# Substitution by substitution: a minibinder against a HigA antidote protein

Our target is an addiction module antidote protein of the HigA family.

Target sequence: MTDFTTFETPAPHPGEHLREDYLPDYGLTAGALARAMGLKDRTRIERLIREKQPVTADTALRLARVFGTSADFWINLQTTHDLSKAAIAARDDLAKIQPLAPR

Starting minibinder: QPHKFYKNINKEVGGRWIVERIYRRVVYLVQKETGYIFPIRYNKEKLTIEALIKKSKKYGLTLTKEEAKEILEIIKEV

Predicted starting complex, target first:
């Protein structure tokens, strides 16, 4: 079981990988990626690469089609980021929580 | 077609990890028990067992030397 409260830094947001690796490799702008994904405009991708919104299930499915990954790849990157970030931020509060016993 | 910058590998390491893919200078480790993905960005010029272990510690992970060795071998094949 992974204990995210031991993390020194959050795992990277999926948007970092899109911004730093995928967009440059494919020569894509955010607008071009949005069009390839069948989106109406580039706002979703712009917010994603700025790490201002999460990868949703819909976004993960579309990224998987465009880049030849599984949708789970993107979802699991987001999950690891979210848990590590939240665990670091709330480390002391989380340590106070005691498990309940079922009856 | 396999792209030079990434490979979809899905290779087991040490019984608890899968190297899901390698893309540019990142190895994506999936923890089998949870499905969580831990991306480790590595330095090609300083790619050693010790460097991989050190990088993993930022995520609270402790790769064994054997696990790091297997991962390093997979990276070198790409």
């Amino acid at each position: 079981m992974t204990d995210f409260t031991t993390f020194e830094t959050p795992a990277p947001h999926p948007g970092e990988h899109l911004r730093e690796d995928y967009l440059p490799d494919y020569g894509l702008t955010a607008g071009a990626l949005a069009r390839a994904m069948g989106l109406k405009d580039r706002t979703r991708i712009e917010r994603l690469i700025r790490e201002k919104q999460p990868v949703t299930a819909d976004t993960a499915l579309r990224l998987a089609r465009v880049f030849g990954t599984s949708a789970d790849f993107w979802i699991n990157l987001q999950t690891t980021h979210d848990l590590s970030k939240a665990a670091i931020a709330a480390r002391d509060d989380l340590a106070k929580i005691q498990p309940l016993a079922p009856r | 077609q396999p792209h030079k910058f990434y490979k979809n590998i899905n290779k087991e390491v040490g019984g608890r990890w899968i190297v899901e893919r390698i893309y540019r200078r990142v190895v994506y480790l999936v923890q089998k028990e949870t499905g969580y993905i831990f991306p480790i960005r590595y330095n090609k010029e300083k790619l050693t067992i010790e460097a991989l272990i050190k990088k993993s510690k930022k995520y609270g992970l402790t790769l064994t030397k054997e696990e790091a060795k297997e991962i390093l071998e997979i990276i070198k094949e790409v």

The structures and effects we discuss are computed predictions, and real binding may differ.

## V26T/R41K

We begin with the starting design as our incumbent. Binder V26, on strand 4, only brushes target D21, while R41, on strand 5, forms a salt bridge with it. The short version for V26T/R41K: likely worse binding. The mutant has no reliable pose. Lysine keeps the charge, so arginine's reach may matter, or threonine may be too polar.

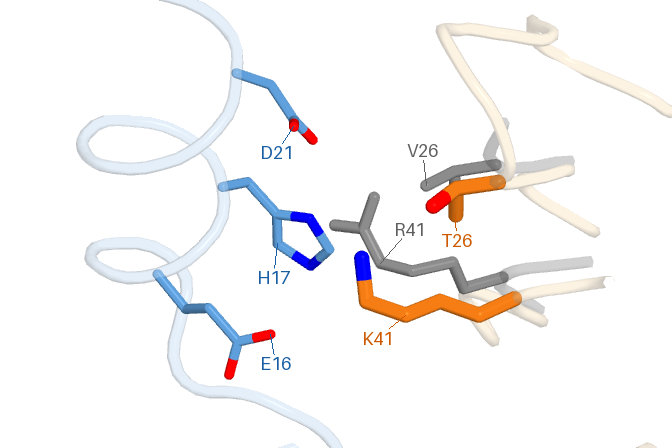
R41K and V26T near target E16, H17 and D21, with old side chains gray, new ones orange and target residues blue. The close-ups each come from a single predicted structure, whose polar contacts are dashed; the discussion ignores those that don't recur across predictions.

## Y23E/P39A

Binder Y23, on strand 3, lies against target D21, Y22 and D25, hydrogen bonding to D25. On strand 5, P39 rests on target P12, H17 and L77. We examine binding for Y23E/P39A, and the prediction is a loss relative to the incumbent. Its placement is uncertain, but glutamate beside two aspartates suggests repulsion, and alanine would fill less space than proline.

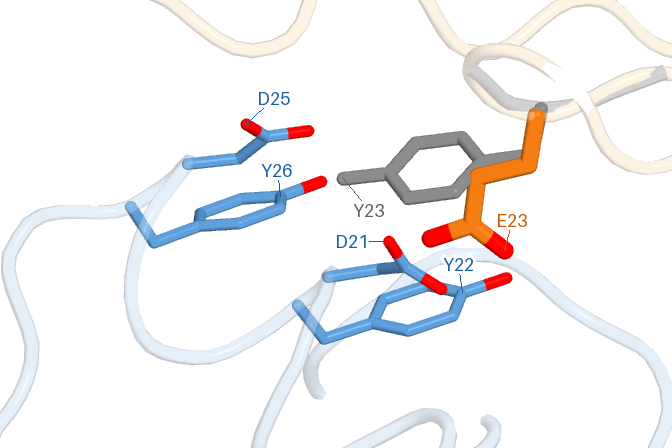
Y23E, overlaid on the incumbent's pose, with target D21, Y22, D25 and Y26.

## Y23L/E33A

Now the same tyrosine becomes leucine, and loop residue E33, which grazes target M1, becomes alanine. Y23L/E33A yields a binder expected to grip far less firmly than the incumbent. We have no trustworthy contacts to inspect, though leucine cannot hydrogen bond to target D25 as tyrosine does.

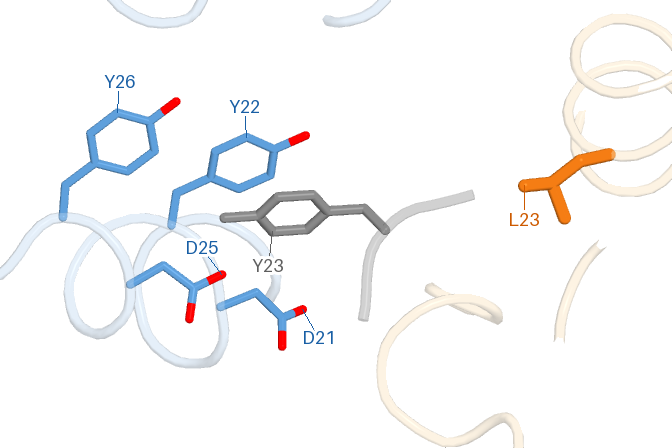
Y23L, overlaid on the incumbent's pose, with target D21, Y22, D25 and Y26.

## E20P/Y36W

Binder E20, on strand 3, hardly reaches target F73, while Y36, on strand 5, covers target F4, T79 and L83. The E20P/Y36W mutant's predicted grip is about as tight as before, so the incumbent stays.

The proline makes no lasting contact, and the tryptophan meets target T2, F4, T80 and L83. Binder R25 gains a salt bridge to target D21, while R24 stops packing against target D21 and D25. Position 36 seems to accept either large aromatic.

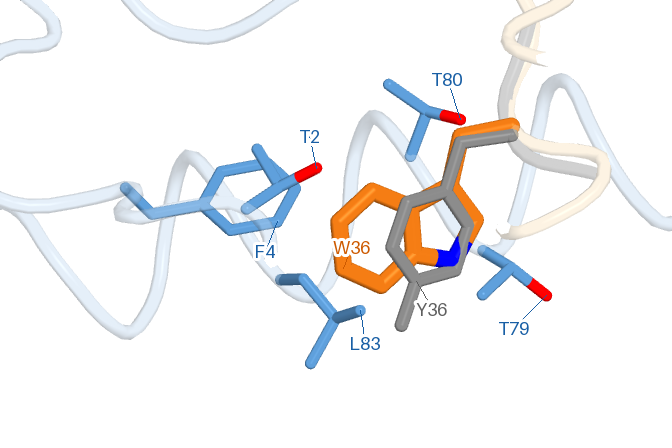
Y36W with target T2, F4, T79, T80 and L83.

## E20D/R41E

Here we shorten binder E20, at the fringe of target F73, and reverse the charge of R41, the partner of target D21. Given E20D/R41E, predicted binding drops. No dependable pose emerges, but an acid facing an acid is a plausible cause.

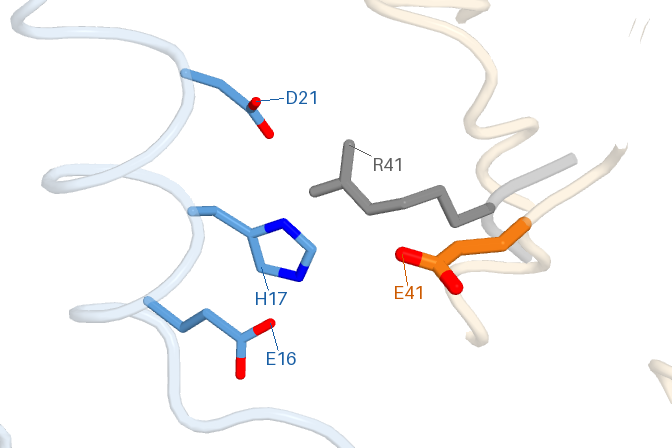
R41E with target E16, H17 and D21.

## E33D/G35N

Binder E33 skims target M1, and G35, on strand 5, hydrogen bonds through its backbone to target N76. The short version for E33D/G35N: likely better binding. This mutant becomes the incumbent.

D33 has no persistent contact, and N35 keeps the backbone bond. Binder F5 and F38 lose their packing against target D25 and T2, respectively. These contacts do not explain the gain, and we cannot credit either substitution alone.

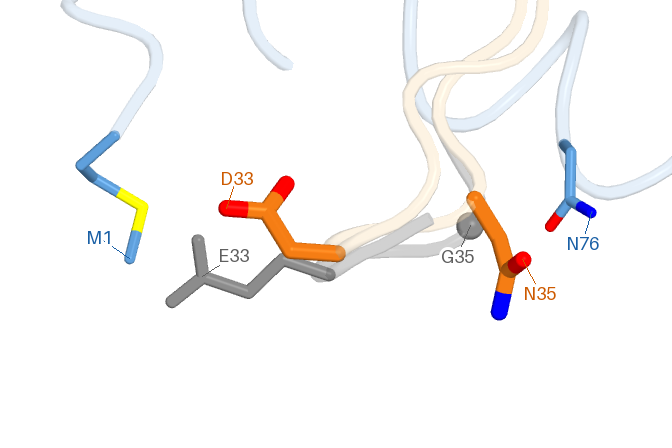
G35N and E33D with target M1 and N76.

## V26N/I37N

Binder V26 lightly touches target H17 and D21. On strand 5, I37 sits against target F73, N76 and L77, with a backbone hydrogen bond to T80. When we examine V26N/I37N, the computed result is a loss of binding relative to the incumbent.

N26 hydrogen bonds to target D21, but N37 loses target F73, and binder R41 loses a salt bridge the incumbent makes to target E16. Asparagine's polar amide may be poorly suited to one or both sites.

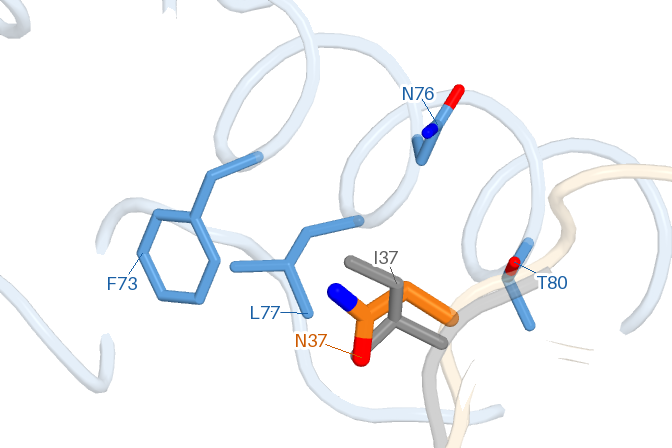
I37N with target F73, N76, L77 and T80.

## Q31E/F38Y

Binder Q31, on strand 4, hydrogen bonds to target T2, and F38, on strand 5, nestles among target F4, F7 and T80. Q31E/F38Y yields a binder predicted to hold less firmly than the incumbent.

Yet both new residues hydrogen bond to target T2, and Y38 keeps the old packing. Perhaps those bonds do not repay the cost of taking a carboxylate or hydroxyl out of water.

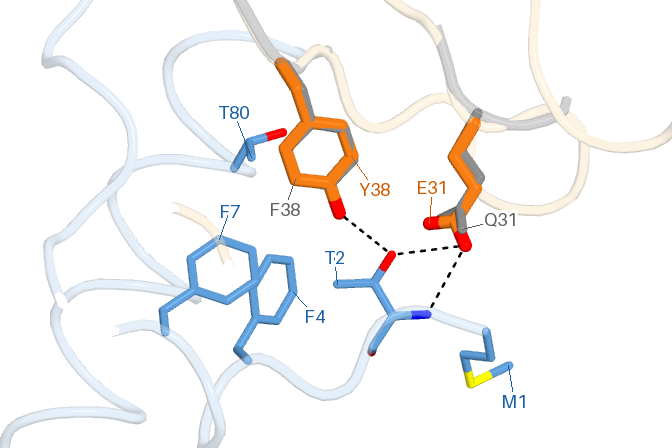
F38Y and Q31E with target M1, T2, F4, F7 and T80.

## R24Y/P39I

Binder R24 reaches from a loop to form salt bridges with target D21 and D25, and P39 fits against target P12, H17 and L77. The R24Y/P39I mutant's modelled grip is far looser than before. Without a convincing pose, we can only suspect the lost positive charge, a poor fit for branched isoleucine, or both.

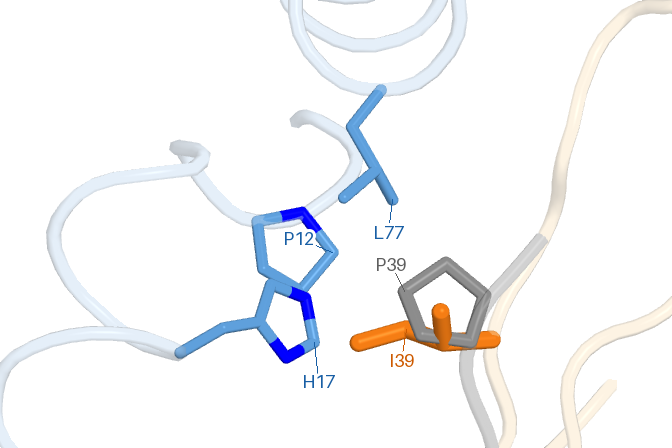
P39I with target P12, H17 and L77.

## R21F/Y28F

Binder R21, on strand 3, leans on target F73. Y28, on strand 4, contacts target H17, F73 and L77 and hydrogen bonds to H17. With R21F/Y28F, expected binding falls sharply.

Both phenylalanines keep the packing, but the bond to target H17 disappears with the hydroxyl. That bond may be important, although losing the arginine could also account for the fall.

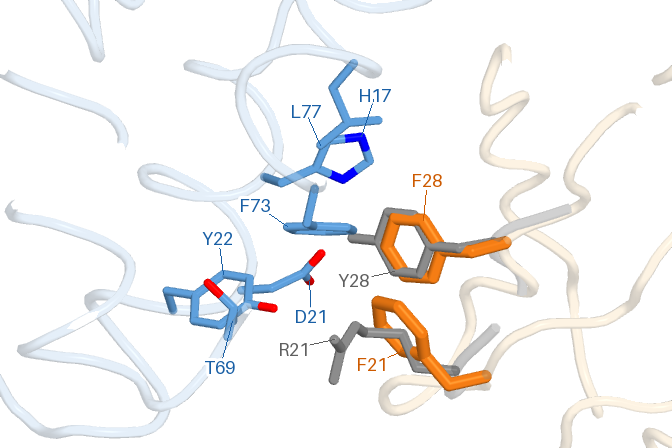
Y28F and R21F with target H17, D21, Y22, T69, F73 and L77.

## R21H/F38Y

We return to binder R21, beside target F73, and F38, among target F4, F7 and T80. The short version for R21H/F38Y: likely much worse binding.

H21 keeps target F73, and binder H3 picks up target F67. Y38 hydrogen bonds to target T2 but loses F4. The hydroxyl may pull the ring from its hydrophobic seat, though histidine could share the blame.

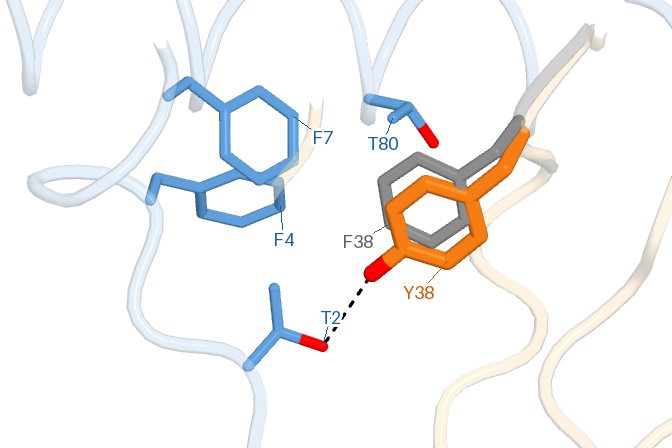
F38Y with target T2, F4, F7 and T80.

## V26I/I37T

Binder V26 sits at the edge of target H17 and D21, while I37 contacts target F73, N76 and L77 and bonds through its backbone to T80. We examine binding for V26I/I37T, and the prediction is a large gain. This is our new incumbent, with E33D/G35N retained.

I26 now packs against target H17. T37 gives up target F73 but keeps the other contacts. Elsewhere, binder F5 meets target D25, R21 meets target T69, and Y6 hydrogen bonds to the backbone of target F67, while Y23 and R24 let go of target D21. A larger side chain at 26 and a smaller one at 37 may together let the strands settle more snugly.

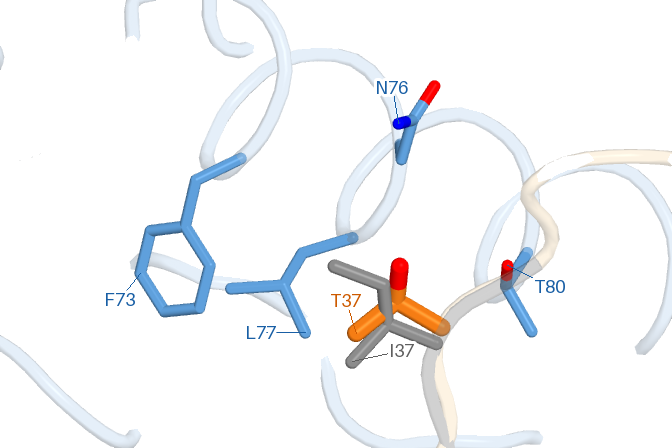
I37T with target F73, N76, L77 and T80.

## Q1S/F38L

Q1, at the binder's tip, scarcely meets target Y26, and F38 still lies against target F4, F7 and T80. Q1S/F38L yields a binder expected to grip about as firmly as the incumbent, which we keep.

S1 remains marginal, and L38 holds target F7 and T80 but not F4. Binder K58 gains a backbone hydrogen bond with target E8, while Y36 loses target T79. Position 38 apparently can do without a ring if it stays hydrophobic.

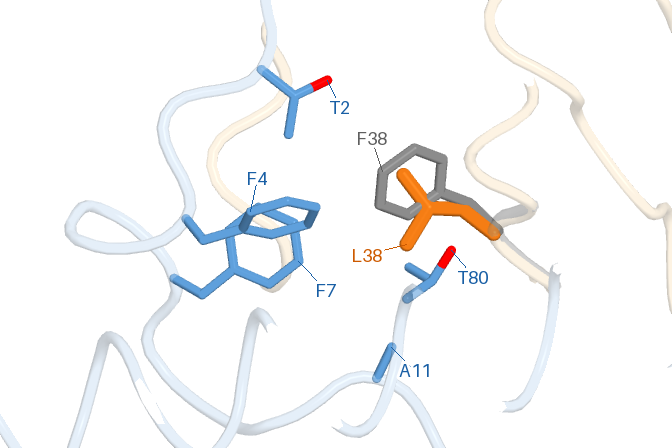
F38L with target T2, F4, F7, A11 and T80.

## Q31D/D33E

Binder Q31 hydrogen bonds to target T2, while D33, here returning to glutamate, has no stable partner. The Q31D/D33E mutant's predicted grip is looser than before.

D31 still bonds to target T2 and E33 stays free, so the contacts offer no explanation. Both mutants with an acid at 31 lose ground, but this one also undoes half of an earlier favorable pair.

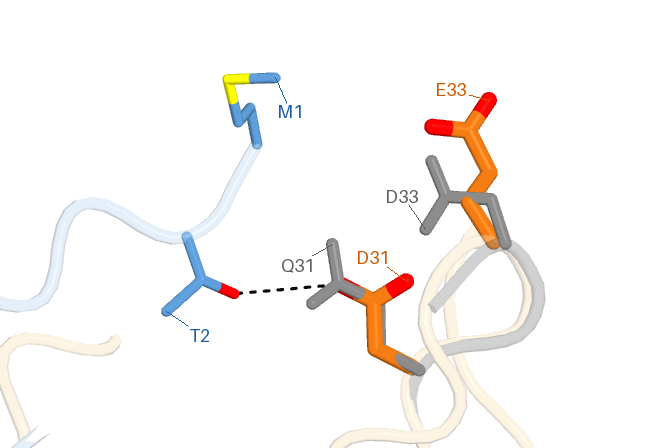
Q31D and D33E with target M1 and T2.

## Y23R/T37V

Binder Y23 now lies against target Y22 and D25, hydrogen bonding to the latter. T37 touches target N76 and L77, with its backbone bonded to T80. Given Y23R/T37V, computed binding drops steeply.

V37 keeps those contacts, and R23 forms salt bridges with target D21 and D25 but leaves Y22. Binder Y6 loses its bond to target F67, and R24 and I26 lose packing against target D25 and H17, respectively. Matching charges may not make up for a disturbed fit, though valine's share is unknown.

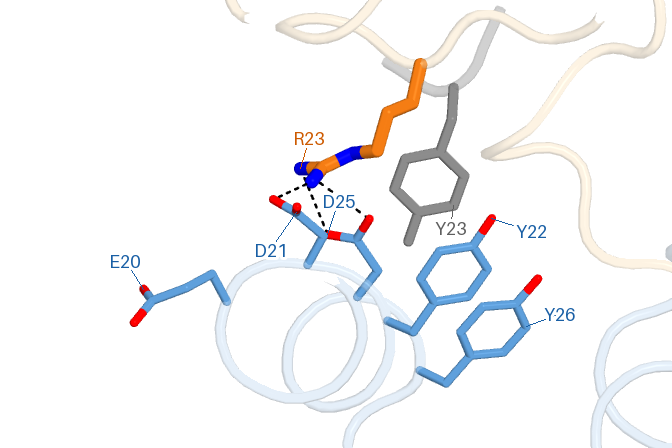
Y23R with target E20, D21, Y22, D25 and Y26.

## F38Y/K44I

Binder F38 contacts target F4, F7 and T80, whereas loop residue K44 has no regular partner. The short version for F38Y/K44I: likely far worse binding. The pose is unresolved. Every mutant carrying Y38 fares poorly, which points toward the hydroxyl, although it never appears alone.

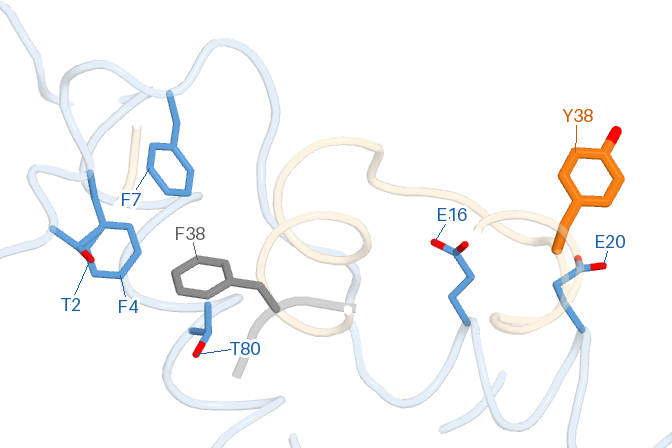
F38Y, overlaid on the incumbent's pose, with target T2, F4, F7, E16, E20 and T80.

## E20W/N35L

Binder E20 just grazes target S70 and F73, and N35 makes its backbone bond to target N76. Examining E20W/N35L, we find a large predicted loss of binding relative to the incumbent. The mutant cannot be placed reliably, so the reason stays open. Two bulky hydrophobic groups might crowd the interface or unsettle the strands.

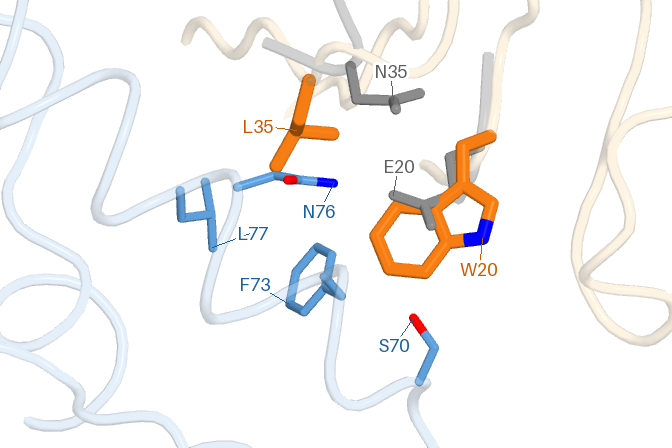
E20W and N35L, overlaid on the incumbent's pose, with target S70, F73, N76 and L77.

## Y23P/Q31A

Binder Y23 rests on target Y22 and hydrogen bonds to D25, and Q31 bonds to target T2. Y23P/Q31A yields a binder modelled to grip far less firmly than the incumbent.

Neither new residue holds a contact. Binder Y6 shifts from target F67 and G68 to D21, Y22 and D25, and R24 stops packing against target D25. Beyond removing contacts, proline may distort strand 3.

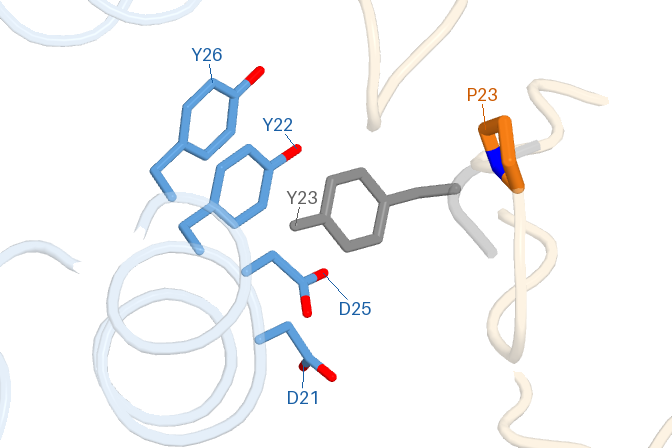
Y23P with target D21, Y22, D25 and Y26.

## Y23F/Y28F

Here two binder tyrosines lose their hydroxyls. Y23 hydrogen bonds to target D25, and Y28 now bonds to both target H17 and Y22. The Y23F/Y28F mutant's expected grip is much looser than before. We get no credible pose, but since both rings remain, we infer that at least one hydroxyl matters greatly.

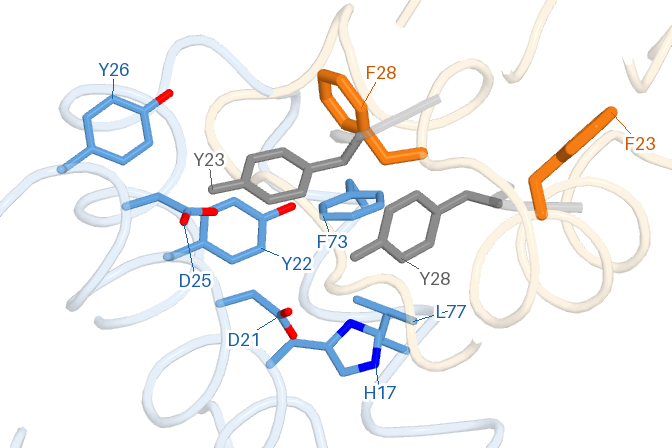
Y28F and Y23F, overlaid on the incumbent's pose, with target H17, D21, Y22, D25, Y26, F73 and L77.

## V26I/E33D/G35N/I37T

Our best design carries these four substitutions. It has a confidently modelled interface and is predicted to bind far better than the start.

Final sequence: QPHKFYKNINKEVGGRWIVERIYRRIVYLVQKDTNYTFPIRYNKEKLTIEALIKKSKKYGLTLTKEEAKEILEIIKEV

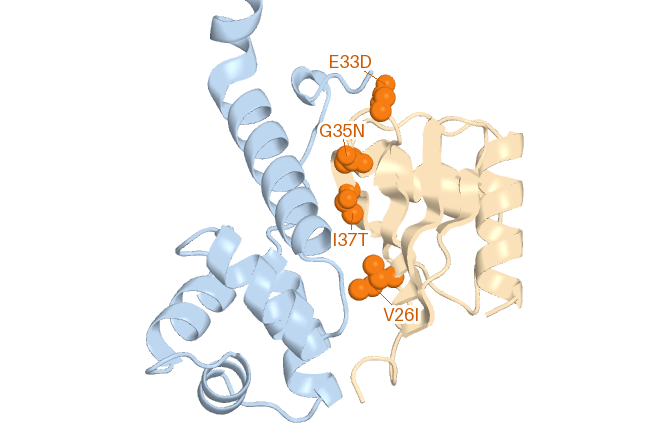
The whole complex, target pale blue and binder pale orange, with the V26I/E33D/G35N/I37T side chains as orange spheres.

So what does this target want? The predictions favor a binder whose strand 5 lies along the target helix, with backbone hydrogen bonds from positions 35 and 37 to target N76 and T80. Around those bonds they favor a large aromatic at binder position 36, phenylalanine or leucine at 38 against target F7, and proline at 39. Isoleucine at 26 with threonine at 37, and aspartate at 33 with asparagine at 35, are supported as pairs.

Facing target H17, Y22 and D25, the predictions favor tyrosines at binder positions 23 and 28, which offer both a ring and a hydrogen bond. They also favor keeping binder R24 and R41 against the target's acids, R21 against target F73, and Q31 beside target T2.

They argue against replacing either of those tyrosines, adding a hydroxyl at 38, or placing an acid at 31 or 41, though each warning rests on paired substitutions. An extra hydrogen bond or salt bridge is no guarantee of better predicted binding here, where the fit of the whole binding face appears to count for more.